# Fitting a minibinder to a Listeria DUF1599 protein

How does a binder grip a surface that offers small nonpolar side chains in one place and charges of both signs in another? This site on a DUF1599 domain-containing protein from Listeria is mostly helical, with alanine-rich patches among acidic, basic and neutral polar groups. An 82-residue minibinder has to accommodate both its shape and its chemistry.

Target sequence: MSVDLDKLVTVAAKAGRDAPKTFEQQLEAISAELVDLLGRKNRNYGASFDRQMSEYGLPASLIRMDDKLSRLKALSTNEVADEVGESIDDTLLDLAGYALMTLRYLRGNGT

Starting binder sequence: SRADSKAIYGGGFTLTELIDAVDYLKIQVDEIVNKGASLETVQINIMLGEALKERASKDNTELQTTLDKLLKILKKEEKKLQ

The predicted pose of the binder on its target:
């Protein structure tokens, strides 16, 4: 009996998608997605975040997080149309990403 | 939405699909440990875990670490059955 590994993964993915998930499993999935997103951005843009933190400190990150929070407030009240294609989901991931990157930076630089 | 993950990995799978498959593997390992399984069932799940490690980004340390832990359990169960 031969095993098609891509078919095996496909079947497992469908079964996992349909399975009930605990609170912890839901957070683990979001965390894995967030880590992957941030890793890709870091590889594509180098140390831009770290450079900005070293030059301006915490305010550099706070300005970016404030922009994301303001967008969430505007989207939640239907005051703006989503003309740039950035959903509430995407905006929440970006906001969480900045918080996580800030924490990583502060812990790694002895702050 | 799970469809919002645009990254494509080995075999053409999205990150969401790989995460879902890891969730399935977690359920299978739990059942194997608590209810037992045939050698063939253990071995197919080892193949699944290794396929997932190959397809997932090596930089996603959370997924890779999870898969390593699950594979360690499965290989221990395989050894008991051989």
């Amino acid at each position: 009996m031969s095993v098609d590994l891509d078919k095996l993964v496909t079947v497992a993915a469908k079964a996992g998608r349909d399975a009930p998930k605990t609170f912890e499993q839901q957070l683990e999935a979001i965390s894995a997605e967030l880590v992957d997103l941030l890793g890709r951005k870091n590889r594509n843009y180098g140390a831009s975040f770290d450079r900005q933190m070293s030059e301006y400190g915490l305010p550099a990150s706070l300005i970016r997080m404030d922009d994301k929070l303001s967008r969430l407030k505007a989207l939640s009240t239907n005051e703006v149309a989503d003309e740039v294609g950035e959903s509430i989901d995407d905006t929440l991931l970006d906001l969480a990403g900045y918080a996580l990157m800030t924490l990583r930076y502060l812990r790694g630089n002895g702050t | 939405s799970r469809a919002d993950s645009k990254a494509i990995y080995g075999g053409g799978f999205t990150l969401t699909e790989l995460i879902d498959a890891v969730d399935y593997l977690k359920i299978q390992v739990d059942e194997i440990v608590n209810k037992g399984a045939s050698l063939e069932t253990v071995q197919i799940n080892i193949m699944l875990g290794e396929a997932l490690k190959e397809r997932a980004s090596k930089d996603n340390t959370e997924l890779q670490t999870t898969l390593d832990k699950l594979l360690k359990i499965l290989k221990k169960e395989e050894k008991k059955l051989q």

All structures and binding effects here are predictions, not measurements, and may be mistaken. Each variant is made from and compared with the working design, meaning the best one so far.

## 1. What does K26E do?

Predicted binding is essentially unchanged, and the swap is not kept. Lys26, in binder helix 2, forms a salt bridge with target Glu28, whereas glutamate puts like charges together. New contacts elsewhere, including a salt bridge from binder Arg2 to target Asp90, may offset that cost.

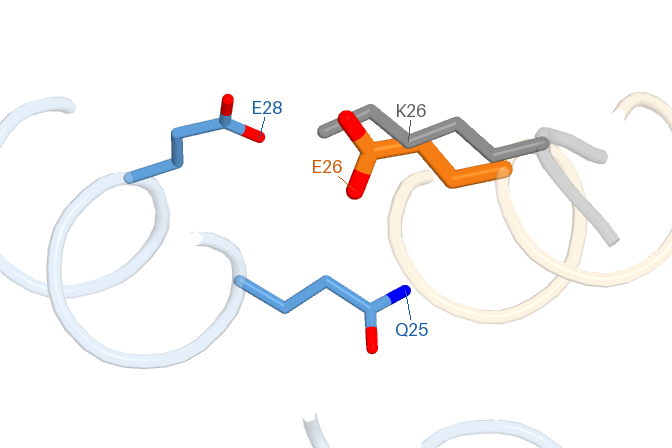
K26E is shown with the old side chain in gray, the new one in orange, and target Gln25 and Glu28 in blue. Dashes in these pictures mark polar contacts in a single prediction; the text follows the consensus of the predictions, so the two can differ.

## 2. How does N60F fare?

It is predicted to bind far worse and is set aside. Asn60, in a binder loop, hydrogen-bonds to the backbone of target Ala32. Phenylalanine is bulkier and its side chain cannot make that bond, a plausible cause, though the variant has no reliable bound structure to inspect.

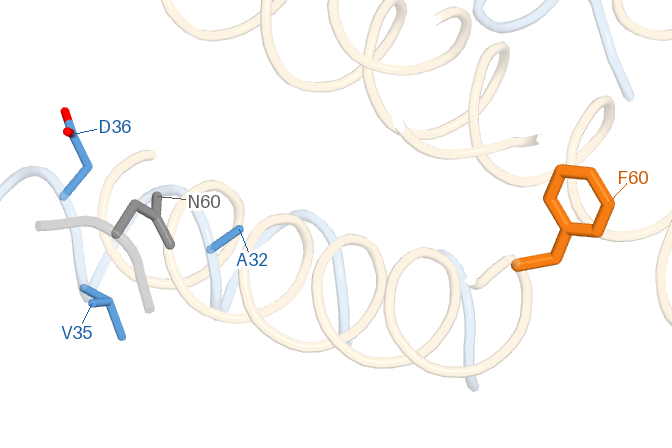
N60F is shown with target Ala32, Val35 and Asp36.

## 3. What follows from S1H/R2D/I27L?

The combination is computed to be about neutral and is not adopted. The binder's first two residues had no stable target contact; now His1 grazes target Val84, and Asp2 lies near the similarly charged target Glu86. Binder Leu27, like the isoleucine before it, only brushes target Ala19.

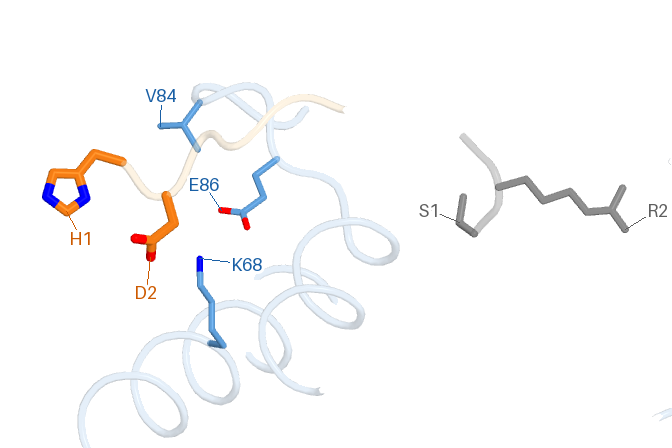
S1H and R2D appear with target Lys68, Val84 and Glu86.

## 4. What is the effect of K26Y?

Predicted binding stays about level, so Lys26 remains. Tyrosine trades the salt bridge with target Glu28 for packing against target Gln25. Together with variant 1, this suggests that the bridge is dispensable.

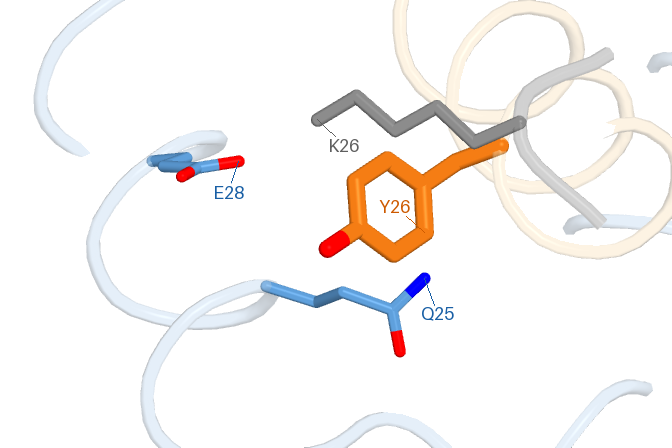
K26Y is drawn with target Gln25 and Glu28.

## 5. How does R2K compare?

This variant is predicted to bind about as well and is not retained. Arg2, in binder helix 1, has no lasting partner on the target, and lysine only skims target Glu86 and Asp90. Exchanging one positive side chain for another at this fringe seems to matter little.

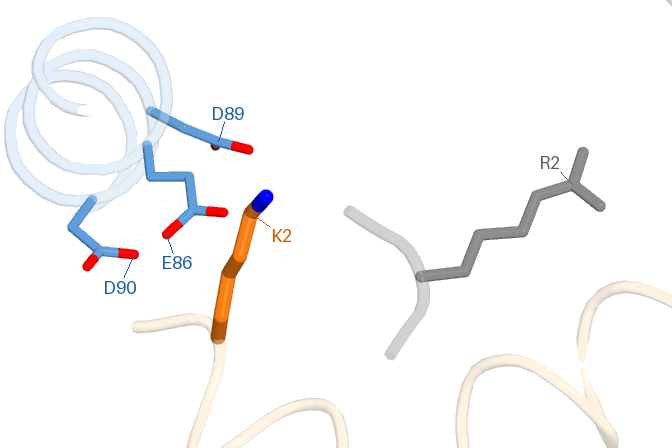
R2K is shown with target Glu86, Asp89 and Asp90.

## 6. What happens with Y24F?

The swap is computed to be roughly neutral, and Tyr24 stays. Either ring, projecting from binder helix 2, rests against target Ala12 and Ala15, so the tyrosine hydroxyl appears to add little.

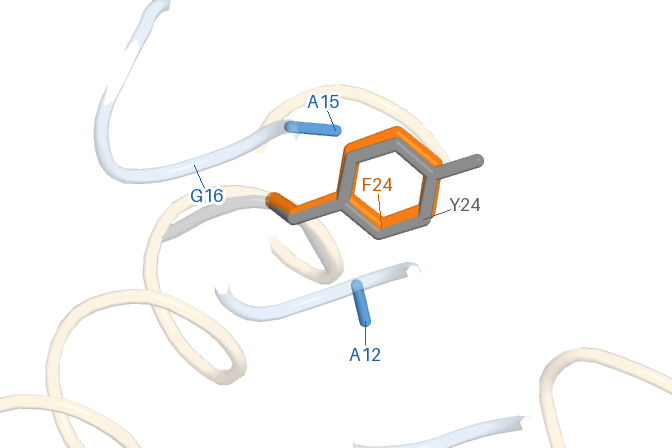
Y24F appears with target Ala12, Ala15 and Gly16.

## 7. What does A21T do?

Predicted binding is sharply reduced, and the swap is dropped. Ala21, in binder helix 2, fits against target Ala12 and Ala13. Alanines let helices approach closely, probably leaving no room for threonine's branched, polar side chain. The variant cannot be placed on the target with confidence.

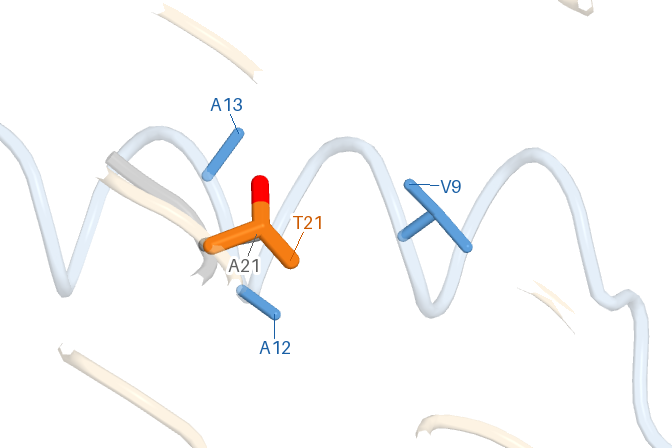
A21T is drawn with target Val9, Ala12 and Ala13.

## 8. How does M47V fare?

Predicted binding hardly changes, so Met47 stays in binder helix 3. Methionine lies against target Val3 and Leu5, while the shorter valine scarcely reaches target Leu5 and Leu8. Either this packing matters little, or a new contact between binder Asp4 and target Arg40 compensates.

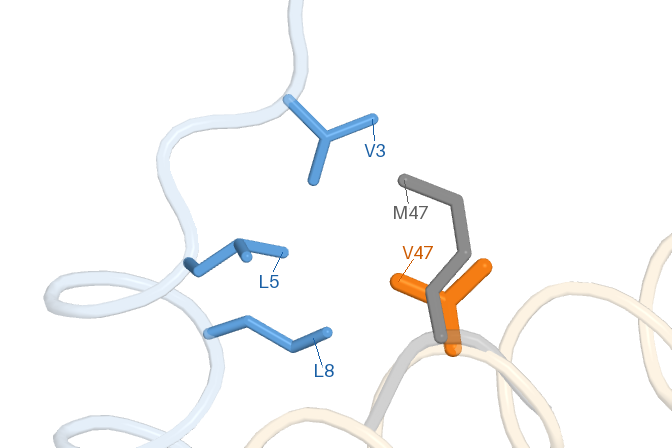
M47V is shown with target Val3, Leu5 and Leu8.

## 9. What is the effect of I27N?

The variant is predicted to bind better and becomes the working design. Ile27, in binder helix 2, only grazed target Ala19, but asparagine's amide hydrogen-bonds to target Gln25. Binder Asp23 also gains packing and a backbone hydrogen bond with that glutamine, and binder Glu62 meets target Ala32. A polar side chain seems better matched to this spot.

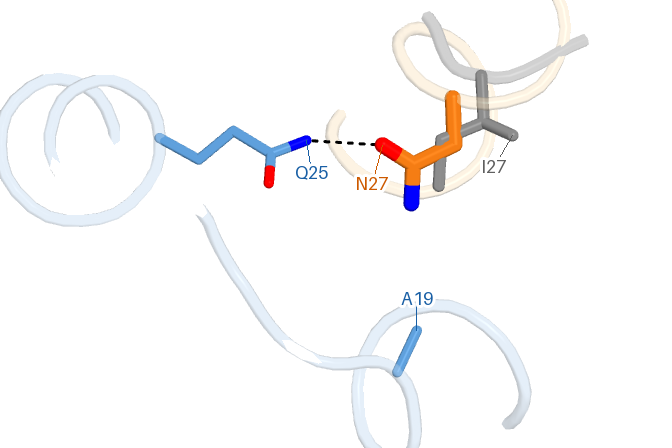
I27N appears with target Ala19 and Gln25.

## 10. What follows from A3E/D20N/D23H?

The set is computed to be unfavorable and is discarded. In binder helix 2, Asn20 preserves the old packing, while His23 contacts target Gly16 and Lys21 and hydrogen-bonds to the backbone of target Pro20. However, the aspartates' salt bridges to target Lys21 vanish, as does binder Asn27's bond to target Gln25. Binder position 3 stays off the interface. Lost charge pairing is a likely cause, but no swap is isolated.

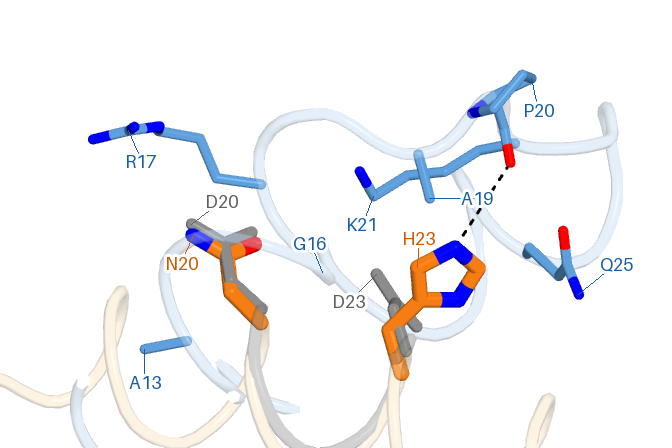
D20N and D23H are drawn with target residues including Gly16, Pro20, Lys21 and Gln25.

## 11. How does L18R compare?

It is predicted to bind much worse and is not kept. Leu18, in binder helix 2, makes only glancing contact with target Val9, and the variant yields no dependable pose, so contacts do not explain the loss. A long, charged side chain might disturb the binder's own packing.

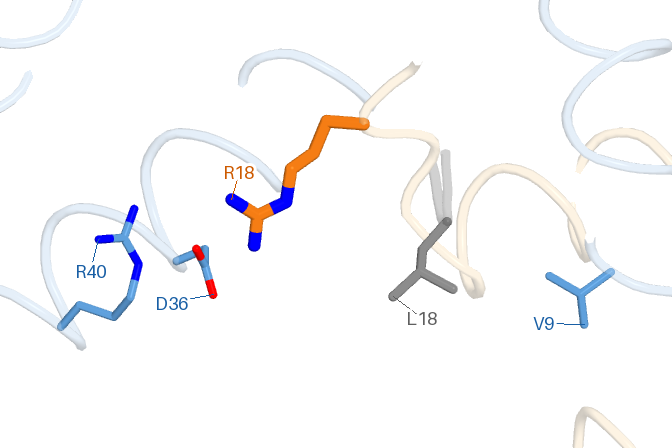
L18R is shown with target Val9, Asp36 and Arg40.

## 12. What happens with S1Y/A21V/L48V?

Predicted binding is greatly reduced, and the swaps are dropped. No trustworthy bound structure emerges. Binder Ser1 only skimmed target Asp90, but Leu48, in binder helix 3, covered target Leu8, Val9 and Ala12. Valine may be too short there and too bulky at binder position 21, echoing A21T, though the effects cannot be separated.

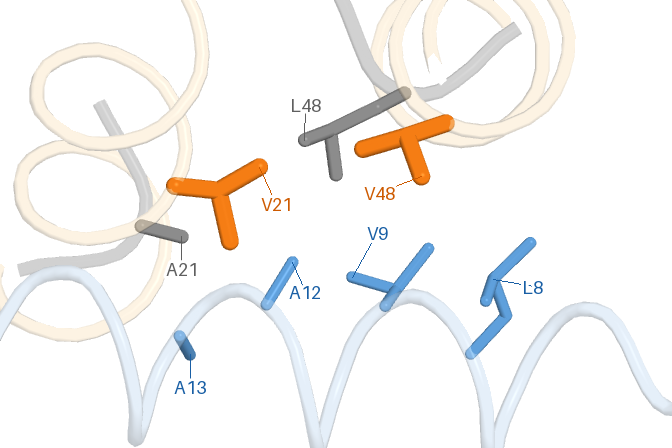
A21V and L48V appear with target Leu8, Val9, Ala12 and Ala13.

## 13. What does R2L/D20G/R55Y do?

This combination is computed to be strongly unfavorable and is set aside. Glycine at binder position 20 gives up the salt bridge to target Lys21 and most of its packing. In binder helix 3, Tyr55 replaces a salt bridge to target Asp6 with a hydrogen bond and leans on target Val9. Binder position 2 still lacks a steady partner. Either lost bridge could contribute, as could glycine's tendency to loosen helices.

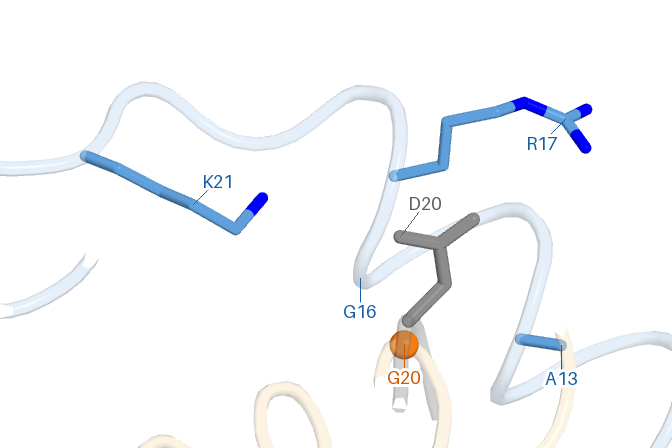
D20G is drawn with target Ala13, Gly16, Arg17 and Lys21.

## 14. How does D20T fare?

The variant is predicted to bind far worse, so Asp20 stays. Threonine still sits against target Ala13, Gly16 and Arg17 but cannot form a salt bridge with target Lys21. Binder Asp23 also loses its hold on target Lys21 and Gln25. This single swap suggests that Asp20 supports the surrounding polar network.

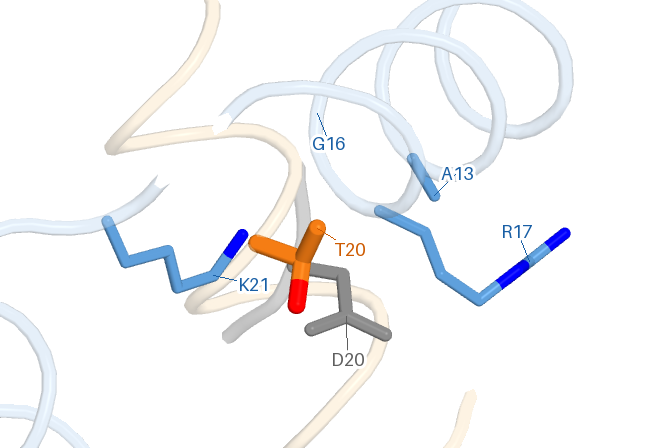
D20T is shown with target Ala13, Gly16, Arg17 and Lys21.

## 15. What is the effect of L15R?

Predicted binding is reduced, and Leu15 remains in binder helix 2. Leucine lies against target Glu33 and Asp36; arginine contacts target Ala32 and forms a salt bridge with Asp36. Meanwhile, binder Asp23, Asp59 and Asn60 lose polar links to target Gln25, Arg43 and Ala32, respectively. Those losses apparently outweigh the new bridge.

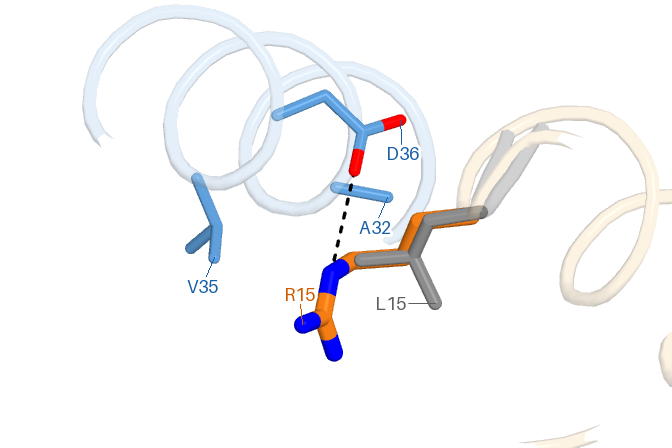
L15R appears with target Ala32, Val35 and Asp36.

## 16. What does K26E do in the current working design?

Here it is computed to be favorable and is carried forward. Binder Glu26 again gives up the salt bridge and sits near the like charge of target Glu28, but now it hydrogen-bonds to target Gln25. Binder Asp23 adds packing against target Lys21, and binder Arg55 replaces Met47 against target Leu5. Only I27N distinguishes this from variant 1, so Asn27 may position the target glutamine for the new bond.

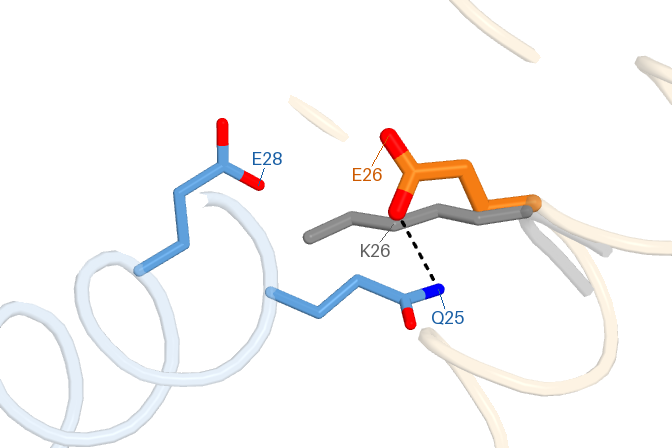
K26E is drawn with target Gln25 and Glu28.

## 17. How does V22K compare?

It is predicted to bind worse and is not adopted. Val22, in binder helix 2, has no stable target contact, whereas lysine forms a salt bridge with target Glu28. Binder Met47 replaces Arg55 against target Leu5, and binder Leu63 leaves target Ala32. These shifts do not clearly explain the result.

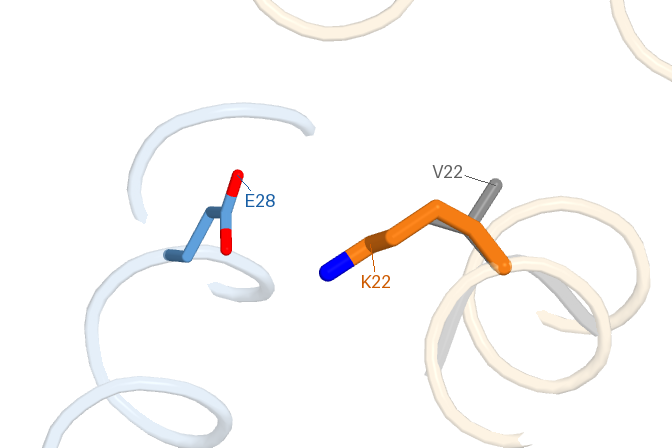
V22K is shown with target Glu28.

## 18. What follows from V22A/L52I/E62V?

Predicted binding is improved, and all three swaps are kept. In binder helix 4, Val62 retains glutamate's contacts with target Ser31 and Ala32 and adds target Val35, a sensible nonpolar match. Binder Ala22 stays off the interface, while Ile52, in helix 3, touches target Val9 more lightly than leucine did. Binder Thr66 gains a hydrogen bond to target Glu28 as binder Leu63 leaves target Ala32. No single swap can be credited.

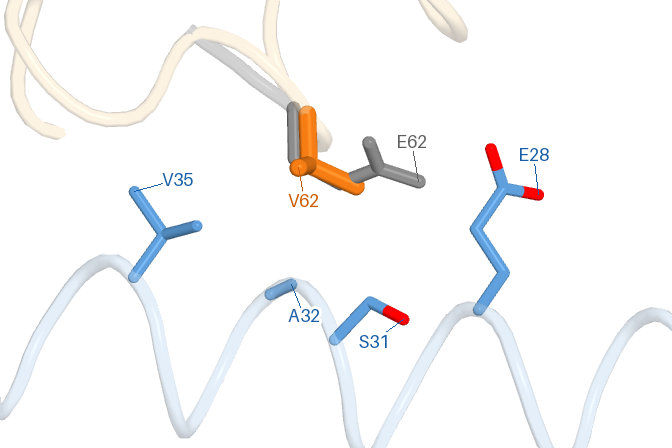
E62V appears with target Glu28, Ser31, Ala32 and Val35.

## What this target wants from a binder

The best design overall carries V22A/K26E/I27N/L52I/E62V. It is predicted to bind far better than the start, with a confidently modelled interface.

Final binder sequence: SRADSKAIYGGGFTLTELIDAADYLENQVDEIVNKGASLETVQINIMLGEAIKERASKDNTVLQTTLDKLLKILKKEEKKLQ

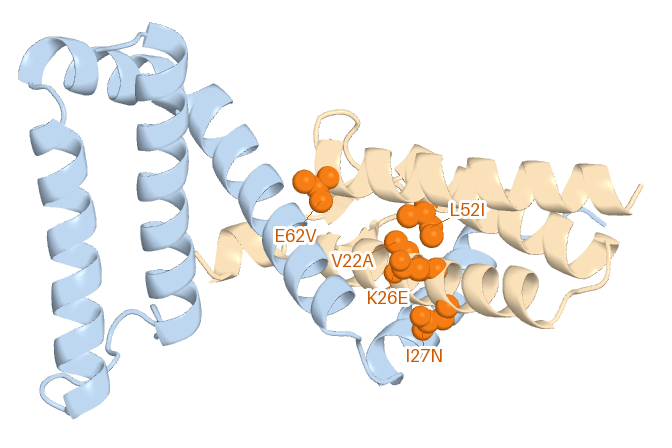
The whole final complex shows the target in pale blue and the binder in pale orange, with side chains that differ from the start as orange spheres.

The predictions favor a close nonpolar fit around target Val9, Ala12 and Ala13. The binder supplies a small Ala21, an aromatic ring at position 24, and hydrophobic Phe13 and Leu48. Along the target helix bearing Ala32, binder Leu15, Ile19 and Val62 provide further packing.

Among polar contacts, the predictions favor binder Asp20 and Asp23 opposite target Lys21, with the clearest evidence for Asp20, and binder Asn27 together with Glu26 as hydrogen-bond partners for target Gln25. Binder Asn60 keeps its bond to the target backbone, while binder Arg55 and Asp59 pair with target Asp6 and Arg43. Binder positions 2 and 47 appear more tolerant.

The predictions argue against enlarging binder Ala21, replacing Asp20, or putting a bulky nonpolar ring at position 60. They also disfavor long, positive side chains at binder positions 15, 18 and 22, even where one gains a salt bridge. A new contact has to be weighed against those it displaces, and its value can depend on the neighboring residues.